Biochemist: What surface of the target does the binder cover?

Structural biologist: The target is protein S100-A10, and the binder, a nanobody, lies across a largely helical surface where hydrophobic side chains are bordered by polar and charged ones. The structures, and every verdict on whether binding rises, falls or holds, come from computation rather than measurement.

Biochemist: These are the starting sequences, each numbered sequentially, with no antibody numbering scheme.

Target: MPSQMEHAMETMMLTFHRFAGDKDHLTKEDLRVLMEREFPGFLENQKDPLAVDKIMKDLDQCRDGKVGFQSFLSLVAGLTIACNDYFVVNMKQKGKK

Starting nanobody: EVQLVESGGGLVQPGGSLRLSCTASGMISLILSIGWYRQAPGNQRELAATIIAILGPQYADSVKGRFTISRDKNTVYLQMNSLKPEDTAVYYCHLIQFDSSTPYARYWGQGTQVTVSS

The predicted pose of the binder on its target:
């Protein structure tokens, strides 16, 4: 049976391909739908109507309108790091008492 | 390269209010978190309030109900009401933004002094 980490990795792969469909990449619209469904509230928290355009600009290093799996993983890593920084700080501050 | 410019610090009496602002400029990409830390003399820097892209606004227990964080694009605000002497500190703007290669970068402002005393 796969470990929890192996299952998490599989979930990330399957999520990417669910939104990419038969393609090997996400378009801008694929990415918008993915972010709305998998990260509810994220786009609203940006307070920027151009948020998806900025994400595409950051992830689309080849400037061909395509976000590959590697770029998707980089986005997930960045999002996770911001959450982890808060988690660590919050634990430390609550533990002070 | 990103630069954070804070403003709005100052001297205020207990029970008063201040509004801090911080504007990020330069090569701004996707903001993963933006907010405020504070450091009183002799203490470690601690979180006051931050907006996390996935989680939304988050507050330290010591400021909940008194401070409100808000954001407009690359500018973040901290409305500080019912200020106490214990809120006296240098308040630092902190930004985590996405970078597709590293996959993030962190930036600190130079700080703005908030002093609450009679």
């Amino acid at each position: 049976m796969p470990s929890q980490m192996e299952h998490a990795m599989e979930t990330m792969m399957l999520t990417f391909h669910r939104f990419a469909g038969d393609k090997d990449h996400l378009t801008k619209e694929d990415l918008r739908v993915l972010m709305e469904r998998e990260f509810p509230g994220f786009l609203e928290n940006q307070k920027d109507p151009l948020a998806v355009d900025k994400i595409m600009k950051d992830l689309d290093q080849c400037r061909d309108g395509k976000v590959g799996f590697q770029s998707f993983l980089s986005l997930v890593a960045g999002l996770t790091i911001a959450c982890n920084d808060y988690f660590v700080v919050n634990m430390k501050q609550k533990g002070k008492k | 390269e990103v630069q954070l410019v804070e403003s709005g610090g100052g001297l205020v009496q207990p029970g008063g209010s201040l509004r801090l602002s911080c504007t990020a400029s330069g090569m701004i990409s996707l903001i993963l978190s933006i907010g405020w830390y504070r450091q009183a003399p002799g203490n470690q820097r601690e979180l006051a309030a931050t907006i996390i892209a996935i989680l939304g606004p988050q507050y330290a227990d010591s400021v909940k109900g008194r401070f409100t964080i808000s954001r407009d694009k690359n500018t973040v605000y901290l409305q500080m009401n019912s200020l106490k002497p214990e809120d006296t500190a240098v308040y630092y703007c902190h930004l985590i933004q996405f970078d597709s290669s590293t996959p993030y970068a962190r930036y600190w402002g130079q700080g703005t002094q908030v002093t609450v005393s009679s």

The first round is S29D, in CDR1. What happens?

Structural biologist: Predicted affinity is essentially unchanged. The binder's Ser29 only grazes the target's Asp58, and aspartate puts a like charge beside it. That could repel, but seems tolerated at this peripheral position. The edit is not kept.

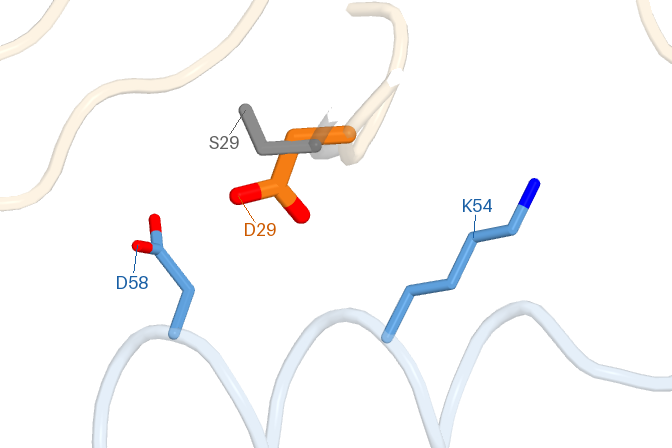
S29D near the target's Lys54 and Asp58, with the old side chain gray, the new one orange and target residues blue. Dashes in these pictures mark polar contacts in a single prediction; the text goes by what most predictions agree on, which may be fewer bonds.

Biochemist: What about D99S/T102A, in CDR3?

Structural biologist: The predicted effect is neutral. Neither position holds a steady contact with the target, before or after. A salt bridge from the binder's Asp61 to the target's Lys94 disappears, apparently at little cost. The starting design stays.

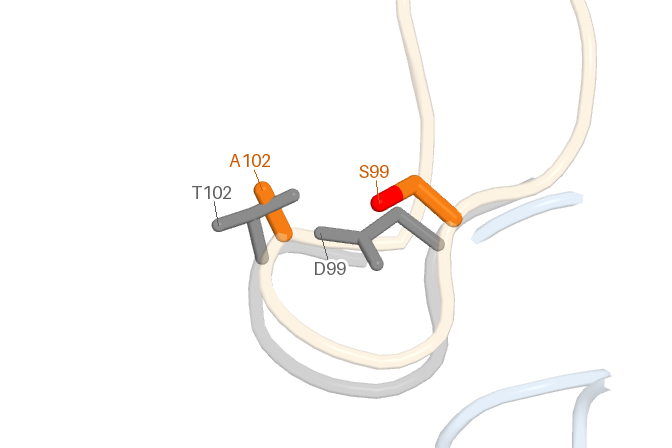
D99S/T102A, with no target residue close enough to be drawn.

Biochemist: And F98S, in the same loop?

Structural biologist: This design is predicted to bind more weakly. The binder's Phe98 rests against the target's Asp58, Leu59, Ser74 and Leu75. Serine offers only a hydrogen bond to Asp58, probably a poor exchange for a ring covering hydrophobic surface.

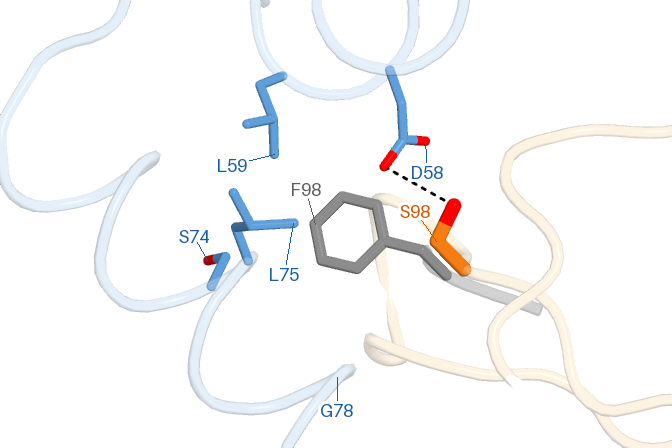
F98S with the target's Asp58, Leu59, Ser74, Leu75 and Gly78.

Biochemist: How does L55G/I96M/F98Y fare, spanning CDR2 and CDR3?

Structural biologist: It is expected to reduce affinity. In the binder, Tyr98 keeps the ring's contacts and adds a hydrogen bond to the target's Ser74, while Met96 touches the target's Ala82 as well as Asp85. Glycine, however, gives up Leu55's packing against the target's Cys83. That may be the cost, but no edit is isolated.

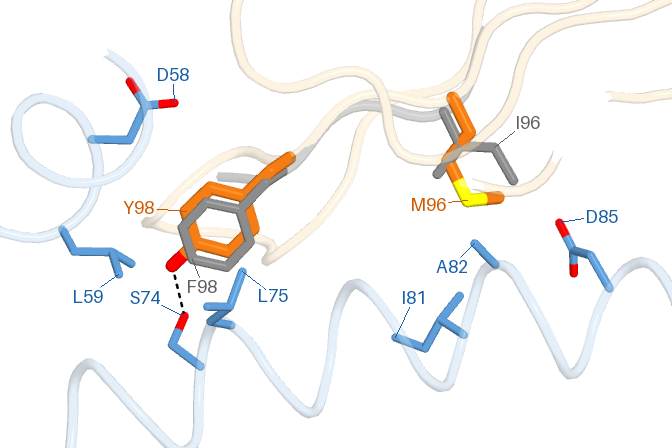
F98Y and I96M with the target's Leu59, Ser74, Leu75, Ala82 and Asp85.

Biochemist: Next is L30K/P103L/Y104W, in CDR1 and CDR3.

Structural biologist: The predicted effect is strongly negative. The binder's Leu30 originally sits against the target's Phe42, Gln46 and Ile55, and its Pro103 and Tyr104 cover the target's Ile81. The variant cannot be placed reliably, so its contacts are unknown. A lysine charge among hydrophobic groups is one plausible problem.

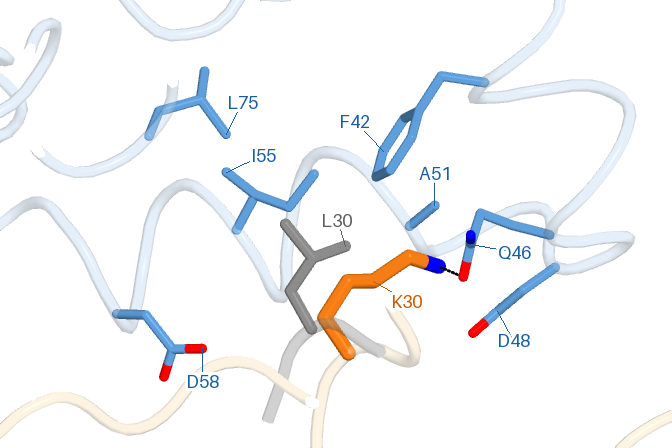
L30K with the target's Phe42, Gln46, Ile55 and Asp58.

Biochemist: What does I51L/I52Y do in CDR2?

Structural biologist: Predicted affinity is lower. Binder position 51 has little contact either way. Tyr52 keeps isoleucine's contact with the target's Tyr86 and adds a hydrogen bond to its Asp85, but the binder's framework loses packing on the target's Tyr86, Val89 and Gln93. The larger ring may shift how the nanobody sits.

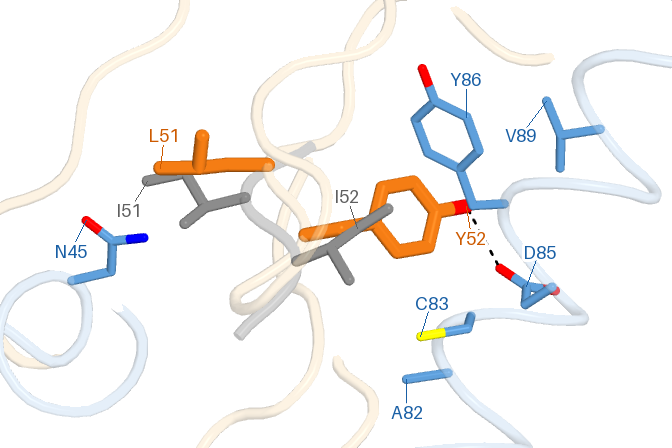
I51L/I52Y with the target's Asn45, Asp85, Tyr86 and Val89.

Biochemist: And L55F/Y104R?

Structural biologist: The pair is predicted to bind more weakly. The binder's Phe55 still meets the target's Cys83, and Arg104 lies along the target's Gly78 and Ile81. However, the binder's Pro103 leaves the target's Ala77 and Ile81, and its Asp99 approaches the like charge of the target's Asp58. CDR3 may be seated less well.

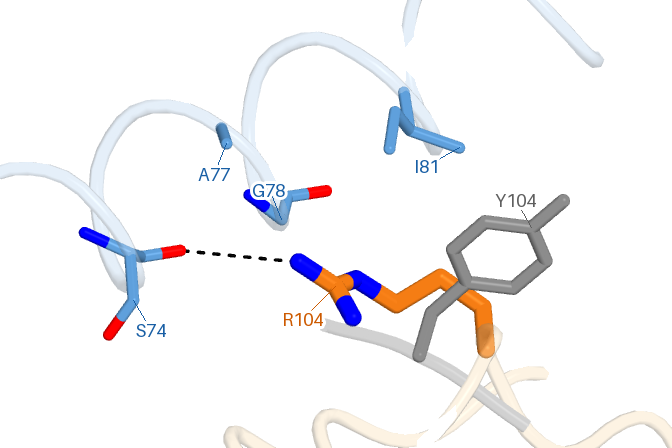
Y104R with the target's Ala77, Gly78 and Ile81.

Biochemist: What comes of S29H/A53G, in CDR1 and CDR2?

Structural biologist: The predicted effect is positive. Where serine hardly reaches, the binder's His29 lies against the target's Asp58 and hydrogen bonds to it. Gly53 loses alanine's contact with the target's Phe42 but keeps the backbone hydrogen bond to its Asn45. Histidine is an appealing explanation, though glycine's flexibility could also contribute. Both edits carry forward in the best design so far.

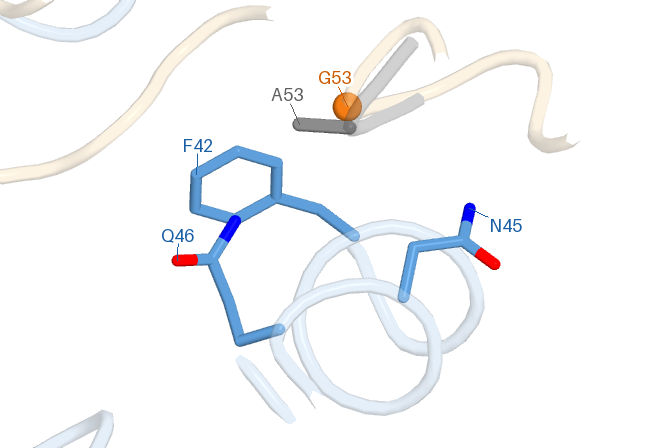
A53G with the target's Phe42, Asn45 and Gln46.

Biochemist: On that background, what about F98I/Y104F/R106Y, all in CDR3?

Structural biologist: Predicted affinity is much lower. The edits remove the binder's Phe98 ring, its Tyr104 hydroxyl and the Arg106 charge that pairs with the target's Asp85. No dependable binding arrangement emerges, so the contacts cannot show which loss matters most.

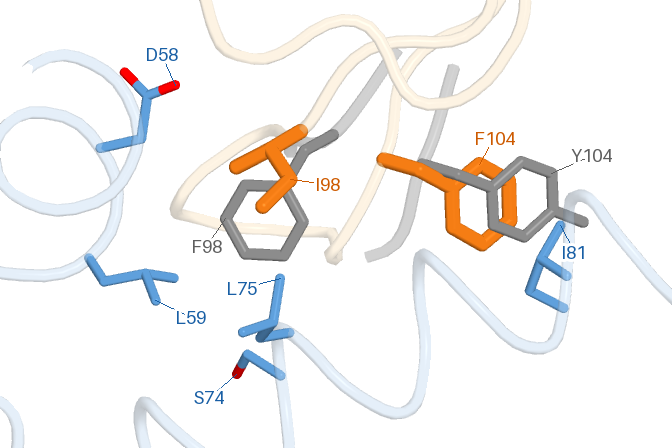
F98I and Y104F with the target's Leu59, Ser74, Leu75 and Ile81.

Biochemist: And L30I/G53P?

Structural biologist: It is expected to leave affinity about the same. The binder's Ile30 keeps leucine's packing on the target's Phe42 and Ile55, but not the backbone hydrogen bond to Asp58. Pro53 trades its position's bond to the target's Asn45 for packing on Leu79, Ala82 and Cys83. Gains and losses may cancel, and neither edit is kept.

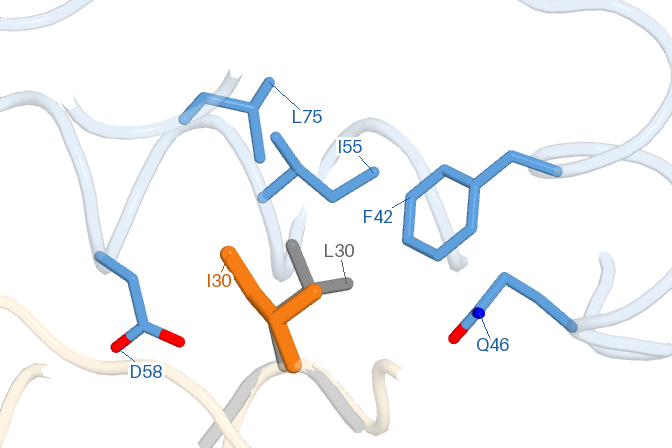
L30I with the target's Phe42, Ile55 and Asp58.

Biochemist: How about L55V/I96V/Y104Q?

Structural biologist: This design is predicted to bind far more weakly. The binder's Val55 only brushes the target's Cys83, and Val96 loses isoleucine's contact with the target's Asp85. Gln104 still touches the target's Ile81, but without an aromatic face. CDR1 also loses some hold on the target's Asp58. Together, the smaller side chains probably cover too little surface.

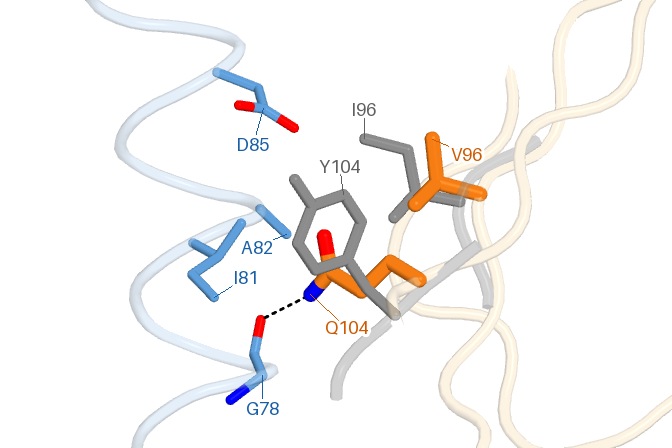
Y104Q and I96V with the target's Ile81, Ala82 and Asp85.

Biochemist: What does L30T do alone?

Structural biologist: It is expected to enhance affinity. The binder's Thr30 preserves the packing on the target's Phe42 and Ile55 and the backbone hydrogen bond to Asp58, and its hydroxyl now bonds to Asp58 too. With a methyl and a hydroxyl, threonine seems suited to this boundary between hydrophobic and acidic surface. It joins the best design so far.

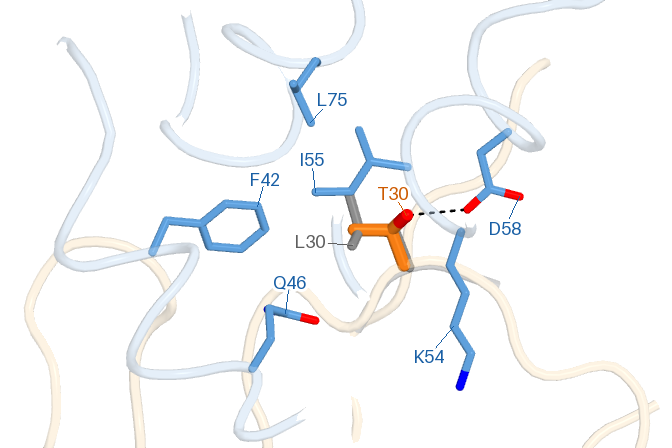
L30T with the target's Phe42, Ile55 and Asp58.

Biochemist: Then I96M/D99T/T102P, in CDR3?

Structural biologist: Predicted affinity is higher. The binder's Met96 lies on the target's Ile81 and Ala82, a better hydrophobic match than isoleucine against Asp85. Thr99 and Pro102 make no lasting contact, though they might shape the loop. The binder's Asn74 also gains a hydrogen bond to the target's Lys54. Since I96M appears in an earlier unfavorable combination, it cannot take sole credit. All three edits carry forward.

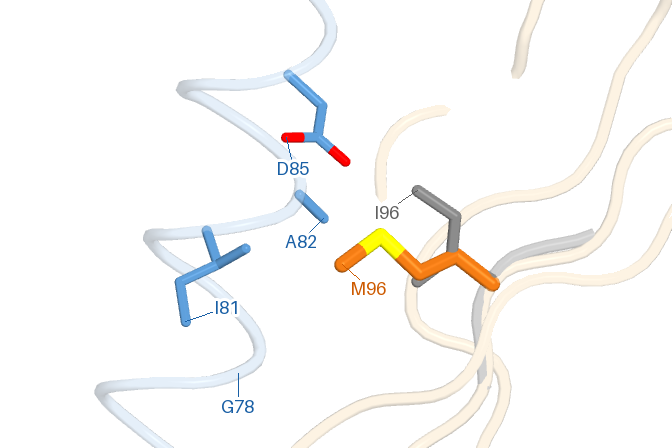
I96M with the target's Ile81, Ala82 and Asp85.

Biochemist: What about H29S/Q58I, in CDR1 and CDR2?

Structural biologist: The predicted effect is negative. Restoring the binder's Ser29 forfeits histidine's hydrogen bond and packing with the target's Asp58. The binder's Ile58 still touches the target's Tyr86 but cannot hydrogen bond to it as glutamine does. Either loss could be responsible.

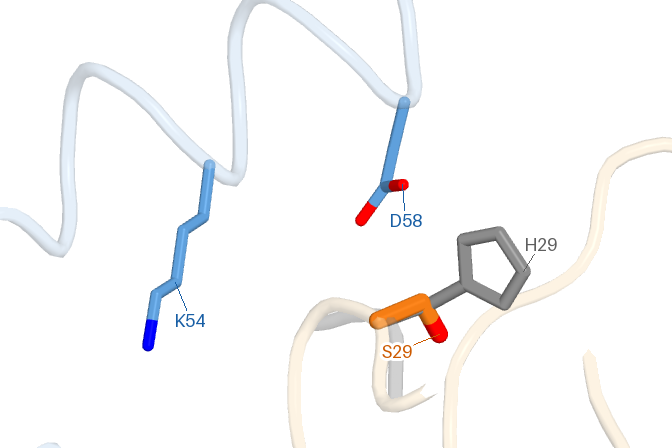
H29S with the target's Lys54 and Asp58.

Biochemist: And T30E/S33V/Q58V?

Structural biologist: It is expected to reduce affinity sharply. The binder's Glu30 still touches the target's Phe42 and Ile55 and bonds to Gln46, but loses threonine's hydrogen bonds to Asp58 and brings a like charge near Asp48. The binder's Val58 gives up the hydrogen bond to the target's Tyr86. Closer packing of its Val33 on the target's Ala82 apparently cannot compensate.

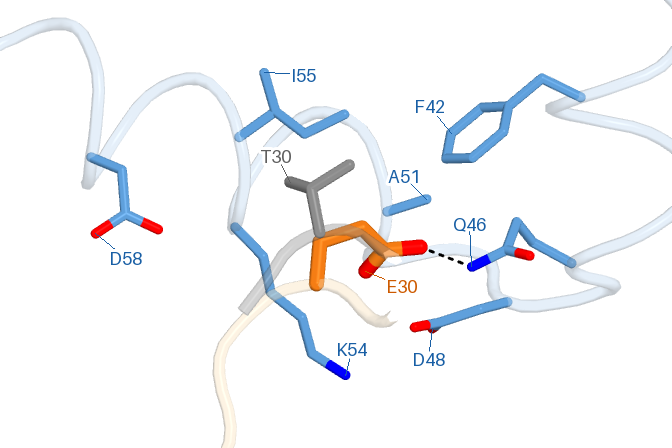
T30E with the target's Phe42, Gln46, Asp48, Ile55 and Asp58.

Biochemist: How does L32F/S100Y/R106K fare, in CDR1 and CDR3?

Structural biologist: Predicted affinity holds about level. The binder's Phe32 adds the target's Phe42 and Leu75 to leucine's contacts with Gly78 and Leu79. Tyr100 reaches further than serine, hydrogen bonding to the target's Ser71 and Leu59 backbone, and Lys106 preserves the salt bridge to the target's Asp85. But the binder's Phe98 slips off the target's Leu75, so the new contacts may partly displace old ones. The edits are not kept.

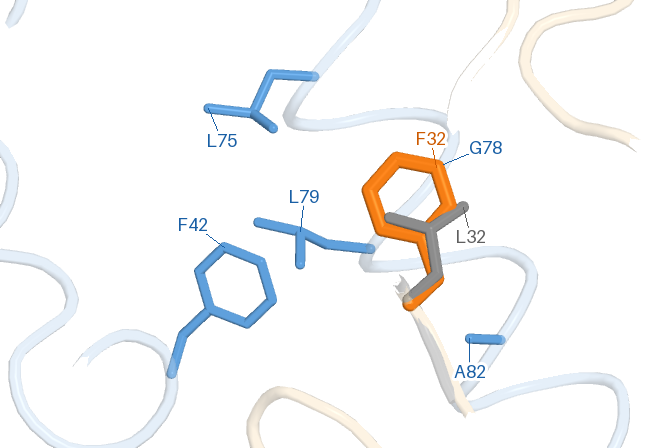
L32F with the target's Phe42, Leu75, Gly78 and Leu79.

Biochemist: What happens with G53F/S100E/Y104W?

Structural biologist: The design is predicted to bind much more weakly. The binder's Phe53 adds packing on the target's Phe42, Asn45 and Gln46, its Glu100 meets the target's Gln61, and its Trp104 stays on the target's Ile81. Yet the binder's Arg71 loses contacts with the target's Gln46 and Lys47, and its Ile54 leaves the target's Cys83. Crowding is possible, though the contacts do not fully explain so large a drop.

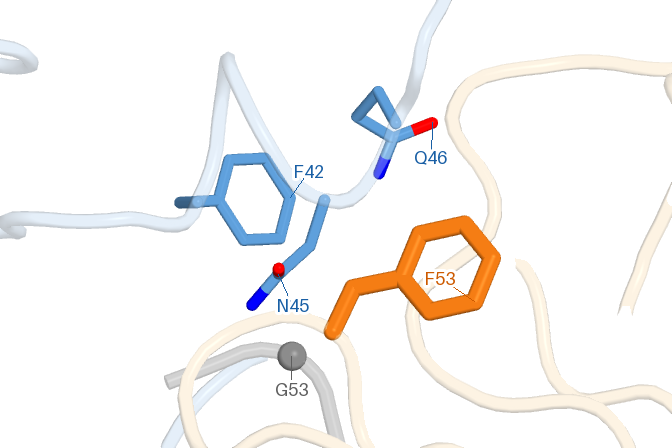
G53F with the target's Phe42, Asn45 and Gln46.

Biochemist: And G53L/I54A, in CDR2?

Structural biologist: The predicted effect is strongly negative. The binder's Leu53 reaches the target's Phe42 and Leu79 but loses the backbone hydrogen bond to Asn45. Ala54 touches the target's Phe39 and Leu79, giving up isoleucine's contacts with Phe42 and Cys83. The binder's Ile31 also loses its backbone bond to the target's Gln46. Moving the bulk along by one residue seems to unsettle both loops.

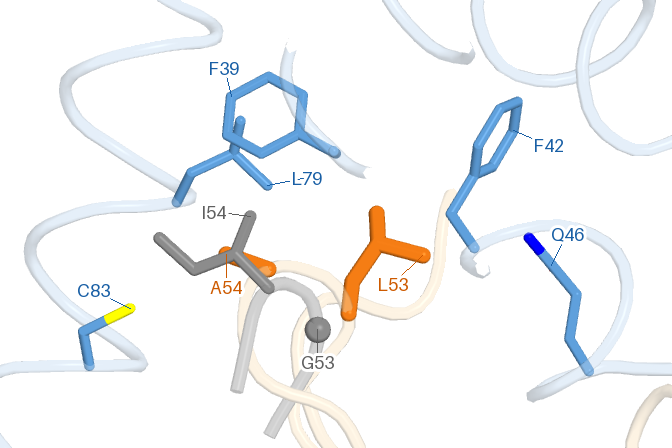
G53L/I54A with the target's Phe39, Phe42, Leu79 and Cys83.

Biochemist: Which design comes out best overall?

Structural biologist: The one carrying S29H/L30T/A53G/I96M/D99T/T102P. It is predicted to bind far more tightly than the starting nanobody, with a confidently modelled interface.

Final nanobody: EVQLVESGGGLVQPGGSLRLSCTASGMIHTILSIGWYRQAPGNQRELAATIIGILGPQYADSVKGRFTISRDKNTVYLQMNSLKPEDTAVYYCHLMQFTSSPPYARYWGQGTQVTVSS

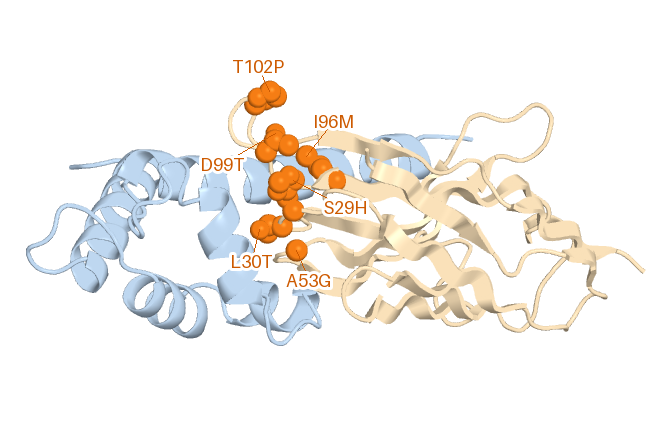
The final complex, with the target pale blue, the binder pale orange and side chains that differ from the start as orange spheres.

Biochemist: So what does this target want from a binder?

Structural biologist: The predictions favor hydrophobic coverage with well-placed polar partners at its edges. The binder's Phe98 covers the target's Leu59 and Leu75, and Thr30 packs against the target's Phe42 and Ile55 while hydrogen bonding to Asp58. Single edits support both choices.

The remaining preferences are less certain because they rest on combinations. They include histidine at binder position 29, also facing the target's Asp58, and a compact residue at 53. They favor substantial aliphatic side chains at binder positions 52, 54 and 55, around the target's Leu79, Cys83 and Tyr86, with Met96 and Tyr104 over the target's Ile81. The binder's Gln58 supplies a hydrogen bond to the target's Tyr86, its Arg71 holds the target's Asn45 and Gln46, and either arginine or lysine at 106 pairs with the target's Asp85.

The predictions argue against charge at binder position 30, large side chains at 53, and shrinking those at 54, 55 or 98. They also give no reason to add bulk merely for extra contacts, which can come at the expense of existing ones.